Student: The target is mRNA interferase, with the sequence MSMSLLRRGQIVLVSFDPTVGSEARKTRPAVVVSNNAANSVAARSSQATITVLPVTSNTARVLPFQVLLPTDATGLDRDSKAQAEQVRTISVTRVIRPVGWVPAELMGAIDEALRVHLSL

The starting minibinder is SYEPLFARARALGLADEVAEIRAYAAENGVDFDDMDSDDPEMDRRRNEAEQMFLDLHKAIKARE

Predicted starting complex, target first:
């Protein structure tokens, strides 16, 4: 594994498990939201996990627990949204490659979306 | 996952509203724990479910 840098706010391409049934795995961008101490362990251990928010290009609605991610600010192929309601822990081995970064000015919105979703 | 939102809604007396959203999902094949699909009809159904969640979130905020 040559993924030696995982940081909160990084956008990475991830292979997600399908839902119940025989659906194929889905490859989607995701925002890393786990703390950087945990991310540093994950960068050096295939047994580690990270916590991510999946990203979708379906931006017809952006709910209070979701954050619009502009293509021109993030490295994503198109305007997208981070979905805090879909927060999940994944094996670090599911990370395929880096995509980009959430700009620092949008990380506050990411934090707030998580607070809304988790009632913190 | 939407379950933390549903749990909070039930705790605030919105259990009927949660049941309504779950019934919609069951009738329309919407999996709240899944990400988006490539199917435009499933995207339409998910967008409708997202509107229902927005309405639920408003009702939660009104009671907090």
């Amino acid at each position: 594994m040559s993924m030696s840098l995982l940081r909160r706010g990084q956008i990475v391409l991830v292979s997600f498990d399908p839902t119940v049934g025989s659906e194929a795995r889905k490859t989607r961008p995701a925002v890393v939201v786990s703390n950087n101490a945990a991310n540093s362990v994950a960068a050096r251990s295939s047994q580690a996990t990270i916590t991510v928010l999946p990203v979708t290009s379906n931006t017809a609605r952006v709910l209070p627990f979701q954050v619009l991610l502009p293509t021109d600010a993030t490295g994503l192929d198109r305007d997208s949204k981070a979905q805090a309601e879909q927060v999940r822990t994944i094996s670090v081995t599911r990370v395929i490659r880096p995509v980009g970064w959430v700009p620092a000015e949008l990380m506050g919105a990411i934090d707030e979306a998580l607070r809304v979703h988790l009632s913190l | 996952s939407y379950e933390p939102l549903f749990a909070r809604a039930r705790a605030l007396g919105l259990a009927d509203e949660v049941a309504e959203i779950r019934a919609y999902a069951a009738e329309n094949g919407v999996d709240f724990d899944d990400m988006d699909s490539d199917d435009p009809e499933m995207d339409r159904r998910r967008n409708e479910a997202e509107q229902m969640f927005l309405d639920l979130h408003k009702a939660i905020k009104a009671r907090e």

Tutor: All structures and binding outcomes here are computed predictions, not laboratory measurements.

Student: What happens on changing the binder's aspartate 36 to leucine and glutamate 50 to methionine?

Tutor: The predicted effect is negative. Acids in a loop and helix 3 become hydrophobic, but neither design is placed reliably on the target, so contacts cannot explain it.

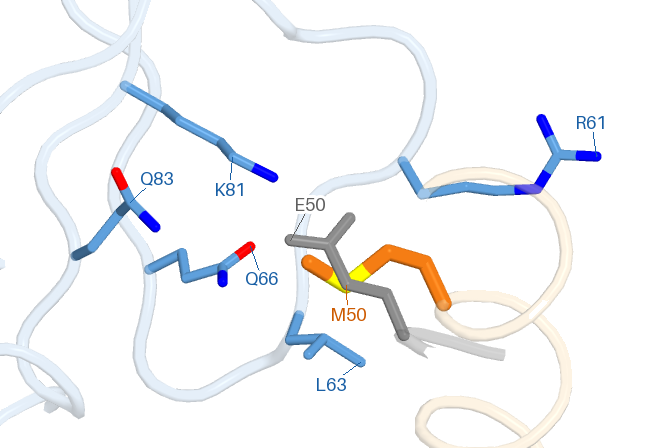
Glutamate 50 to methionine, old side chain gray and new orange, with target residues including Arg61 and Lys81 in blue. The close-ups each come from a single predicted structure, whose polar contacts are dashed; some don't hold up in repeat predictions, and the text doesn't count them.

Student: And phenylalanine 32 to histidine with asparagine 47 to isoleucine?

Tutor: Also negative. The loop gains polarity and helix 3 loses an amide, but with docking still uncertain, the cause is unclear.

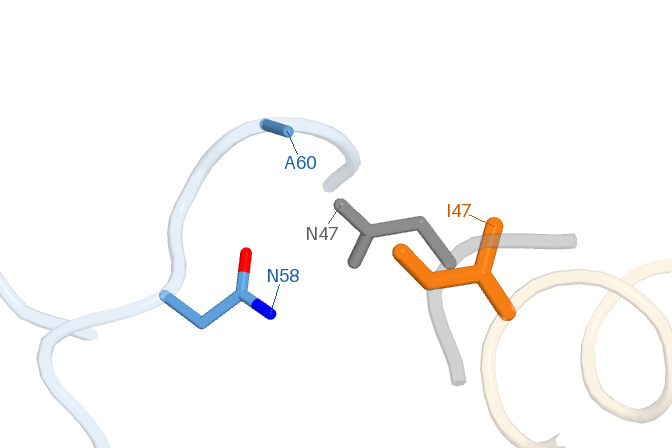
Asparagine 47 to isoleucine, near target Asn58 and Ala60.

Student: Phenylalanine 32 to asparagine with aspartate 36 to alanine?

Tutor: The prediction is negative, so the start remains the working design. The loop loses a ring and a charge, with no dependable contacts to interpret.

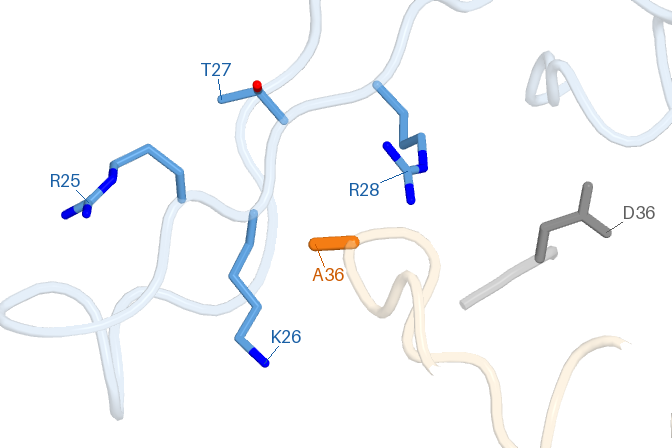
Aspartate 36 to alanine near target Lys26 and Arg28, with the old binder overlaid on the new pose.

Student: What about phenylalanine 32 to leucine and aspartate 43 to arginine?

Tutor: The predicted effect is positive, and both enter the working design. The binder now has a definite placement: Leu32 makes a backbone hydrogen bond to target Gln86, and Arg43, in helix 3, rests against target Asn58. Either substitution could be responsible.

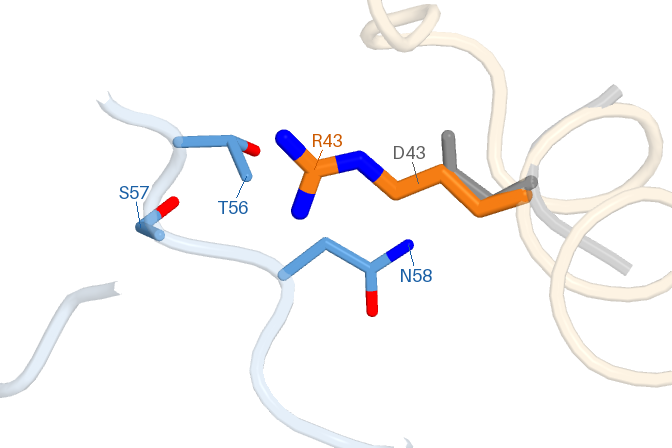
Aspartate 43 to arginine, beside target Ser57 and Asn58.

Student: Proline 4 to lysine with aspartate 38 to tyrosine?

Tutor: Strongly negative, and the placement becomes uncertain. In the working design, Pro4 of helix 1 lies against target His117, and loop residue Asp38 forms a salt bridge with target Arg28. Tyrosine cannot supply that charge, which may contribute.

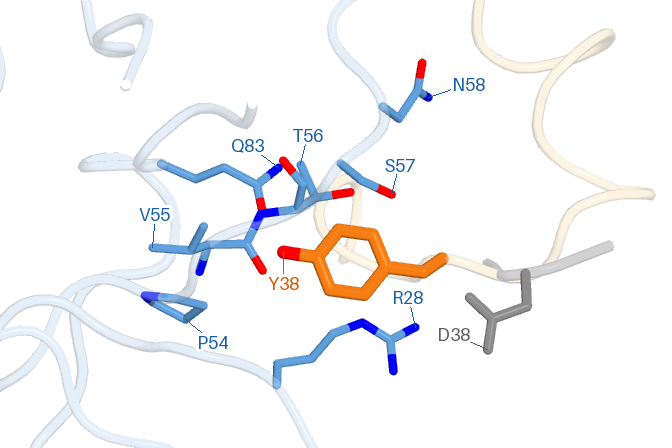
Aspartate 38 to tyrosine, overlaid on the earlier pose near target Arg28 and Thr56.

Student: Leucine 32 to asparagine and methionine 35 to tryptophan?

Tutor: This has a large negative effect, leaving no reliable docking. Leu32 bonded to target Gln86 through backbone, while loop residue Met35 nestled against target Phe16, Lys26 and Arg28. A rigid indole may not fit where flexible methionine does.

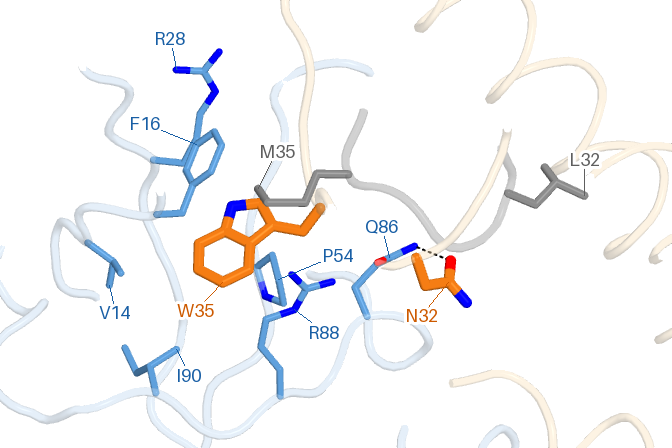
Methionine 35 to tryptophan and leucine 32 to asparagine, with target Phe16, Arg28 and Gln86.

Student: Aspartate 34 to asparagine with leucine 54 to lysine?

Tutor: The outcome is sharply negative, with no trustworthy placement. Loop residue Asp34 hydrogen-bonded to target Thr19, and Leu54 in helix 3 touched target Arg61 and Leu63. Lysine would bring positive charge near that arginine, plausibly repelling it.

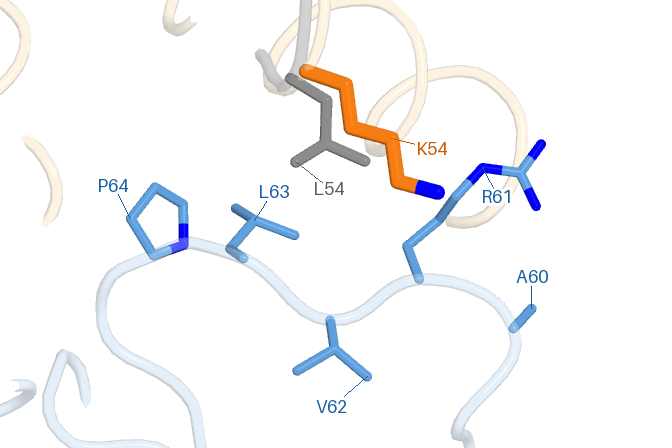
Leucine 54 to lysine, overlaid on the earlier pose near target Arg61 and Leu63.

Student: How about isoleucine 21 to phenylalanine and methionine 35 to aspartate?

Tutor: That comes out negative. Position 21, in helix 2, makes no consistent target contact either way. Asp35 loses methionine's packing and only grazes the target, while neighboring loop hydrogen bonds to target Thr19, Lys26 and Gln86 disappear. The short acid may unseat the loop.

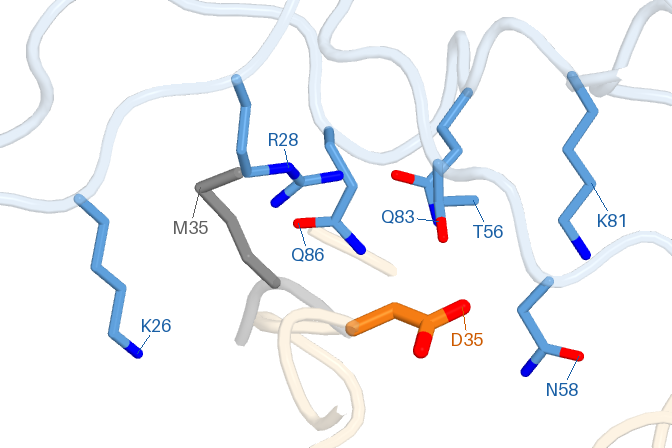
Methionine 35 to aspartate, with target Lys26, Arg28 and Thr56.

Student: Phenylalanine 53 to leucine with leucine 54 to tyrosine?

Tutor: The predicted effect is negative. In helix 3, Leu53 gives up phenylalanine's contacts with target Leu63 and Phe65, and Tyr54 keeps target Leu63 but loses Arg61. Poorer coverage of this largely hydrophobic patch may outweigh a new hydrogen bond from binder Tyr2 to target Glu85.

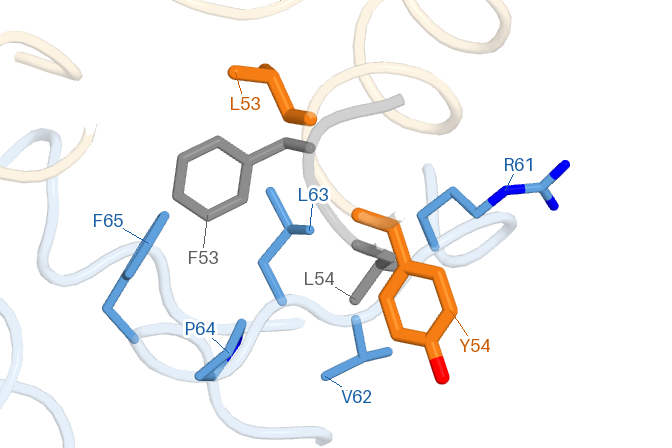
Leucine 54 to tyrosine and phenylalanine 53 to leucine, near target Arg61, Leu63 and Phe65.

Student: Glutamate 50 to arginine and histidine 57 to serine?

Tutor: Heavily negative, and the docking is no longer dependable. Glu50 formed a salt bridge with target Lys81 and lay against Arg61, so arginine probably meets repulsion, despite the target's nearby Glu85. Serine also removes the helix 3 ring that touched target Pro64.

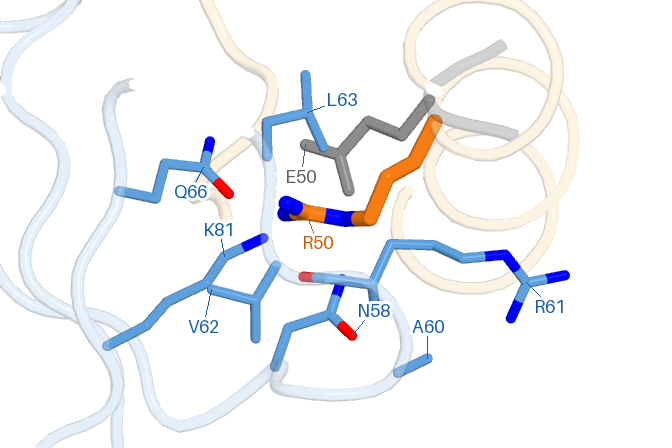
Glutamate 50 to arginine, overlaid on the earlier pose near target Arg61 and Lys81.

Student: Aspartate 36 to serine with glutamine 51 to glutamate?

Tutor: A large negative effect follows, with uncertain placement. Asp36 hydrogen-bonded to target Thr56 and Asn58, and through backbone to Lys26 and Arg28; Gln51, in helix 3, bonded to target Arg61. Glutamate should suit arginine, so the shorter serine is the likelier culprit.

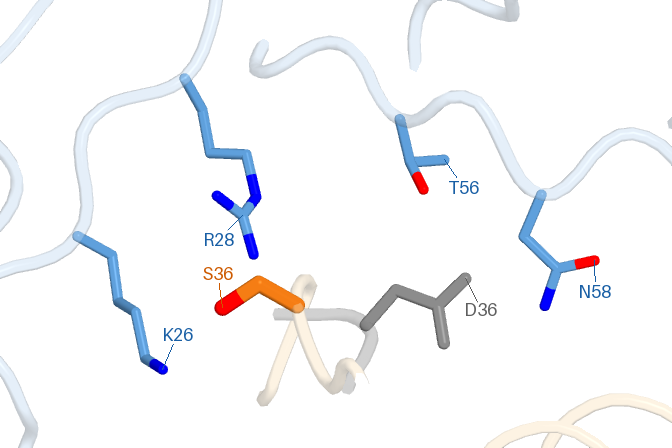
Aspartate 36 to serine, among target Lys26, Arg28, Thr56 and Asn58.

Student: And leucine 54 to aspartate with histidine 57 to tyrosine?

Tutor: The effect is about neutral, so neither is kept. Asp54 retains target Leu63 but not Arg61, while Tyr57 reaches target Val116 as well as Pro64. Gains and losses may cancel.

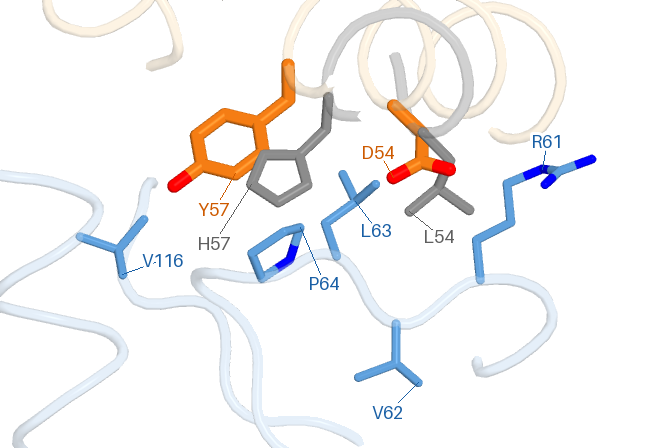
Leucine 54 to aspartate and histidine 57 to tyrosine, with target Leu63, Pro64 and Val116.

Student: Aspartate 33 to glutamate and asparagine 47 to histidine?

Tutor: This variant is strongly negative and lacks a reliable placement. Loop residue Asp33 only brushed target Gln86 and Arg88, whereas Asn47 hydrogen-bonded to target Asn58. A bulkier ring may not reproduce the amide's geometry.

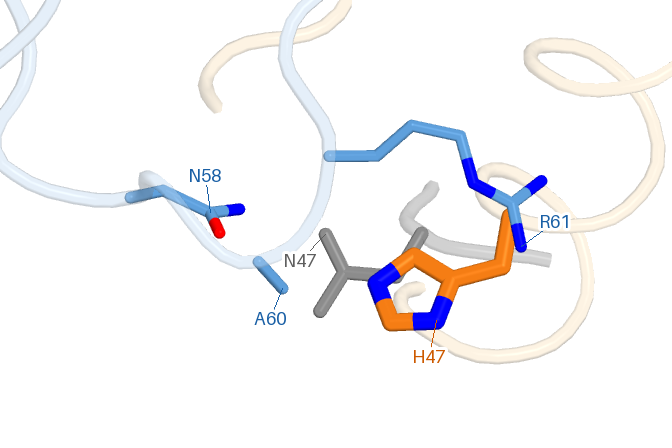
Asparagine 47 to histidine, near target Asn58 and Arg61.

Student: Arginine 46 to glutamate with phenylalanine 53 to leucine?

Tutor: The predicted effect is strongly positive, and both join the working design. Their own contacts explain little: position 46, in helix 3, trades a faint touch on target Gln86 for one on Asn58, and Leu53 merely skims target Leu63, losing Phe65. Elsewhere, binder Tyr2 gains hydrogen bonds to target Gln66 and Glu85, and binder Asp33 to target Gln86. Since Leu53 also appeared in a negative variant, the charge reversal may be what suits this basic surface, though no variant isolates it.

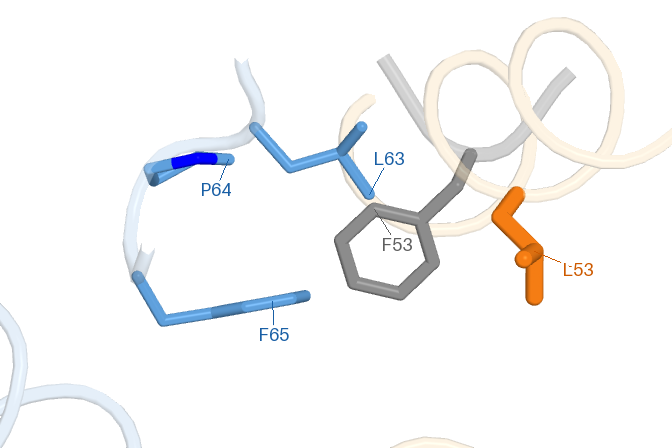
Phenylalanine 53 to leucine, beside target Leu63, Pro64 and Phe65.

Student: Aspartate 34 to glutamine and aspartate 36 to serine?

Tutor: Negative by a wide margin. In the current working design, Asp34 forms salt bridges with target Lys26 and Arg28, and Asp36 with Arg28. Gln34 instead touches target Thr19, and Ser36 hydrogen-bonds to target Lys26. Neutral contacts apparently cannot replace the charge pairs.

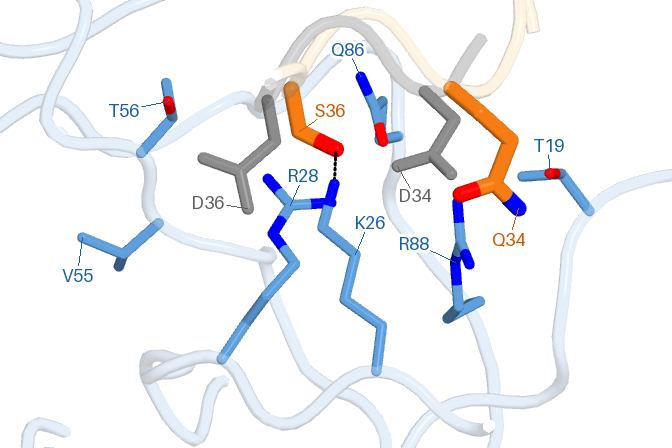
Aspartate 36 to serine and aspartate 34 to glutamine, with target Thr19, Lys26 and Arg28.

Student: Proline 4 to threonine with methionine 35 to leucine?

Tutor: The prediction is strongly negative. Thr4 keeps little of proline's contact with target His117, while position 35 now meets the target only lightly with either side chain. Hydrogen bonds to target Gln66 and Gln86 vanish elsewhere, suggesting that one or both original residues position their neighbors.

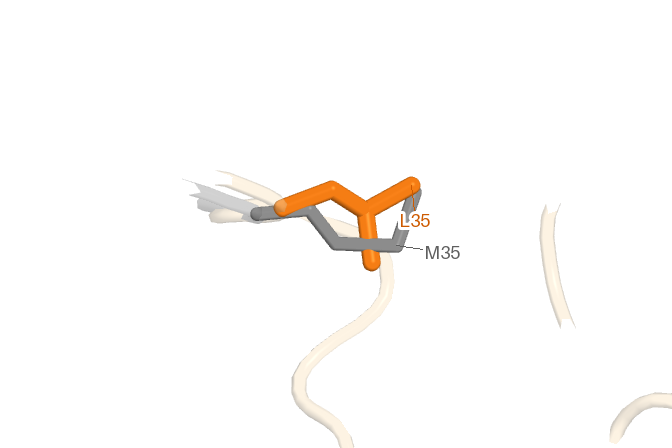
Methionine 35 to leucine, with no target residue close enough to draw.

Student: Tyrosine 2 to histidine and glutamine 51 to aspartate?

Tutor: Here the effect is positive, and both are kept. His2, in helix 1, still lies against target Phe65 and Glu85, without tyrosine's hydrogen bonds. Asp51 turns a hydrogen bond with target Arg61 into a salt bridge, and binder Asp36 gains one with target Lys26. Better charge pairing is a plausible reason.

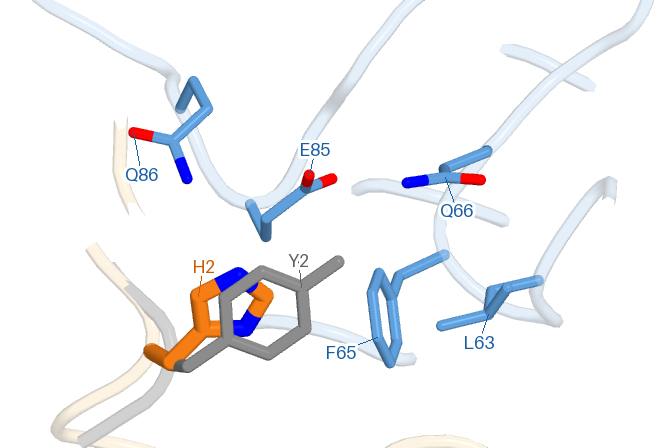
Tyrosine 2 to histidine, near target Phe65, Gln66 and Glu85.

Student: Which design ranks highest overall?

Tutor: That variant, whose confidently predicted interface ranks far above the start. It carries His2, Leu32, Arg43, Glu46, Asp51 and Leu53: SHEPLFARARALGLADEVAEIRAYAAENGVDLDDMDSDDPEMRRRENEAEDMLLDLHKAIKARE

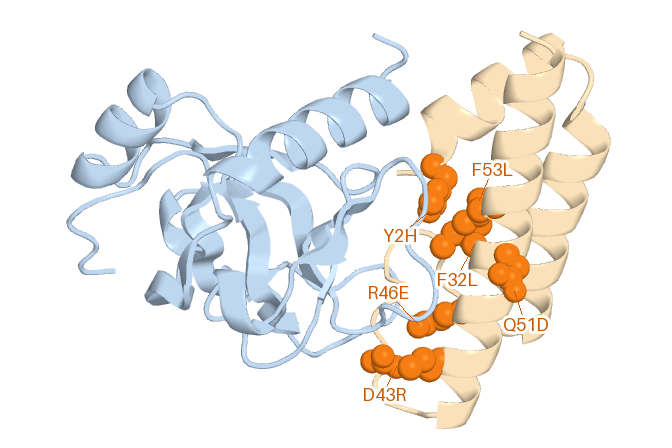
The final complex, target pale blue and binder pale orange, with side chains that differ from the start as orange spheres.

Student: What does this target want from a binder?

Tutor: The predictions favor acids facing its basic residues: binder Asp34 and Asp36 at target Lys26 and Arg28, Glu50 at target Lys81, and Asp51 at target Arg61. Polar side chains add hydrogen bonds, from Asp33 to target Gln86, Arg43 to target Ser57, and Asn47 to target Asn58. Rings and nonpolar groups supply packing: His2 on target Phe65, Pro4 on target His117, and Leu54 and His57 on target Pro64.

Because substitutions come in pairs, individual blame is tentative. Still, the predictions disfavor neutralizing the binder's loop acids at 34, 36 and 38, placing positive charge at 50 or 54, and replacing Pro4, Met35 or Asn47.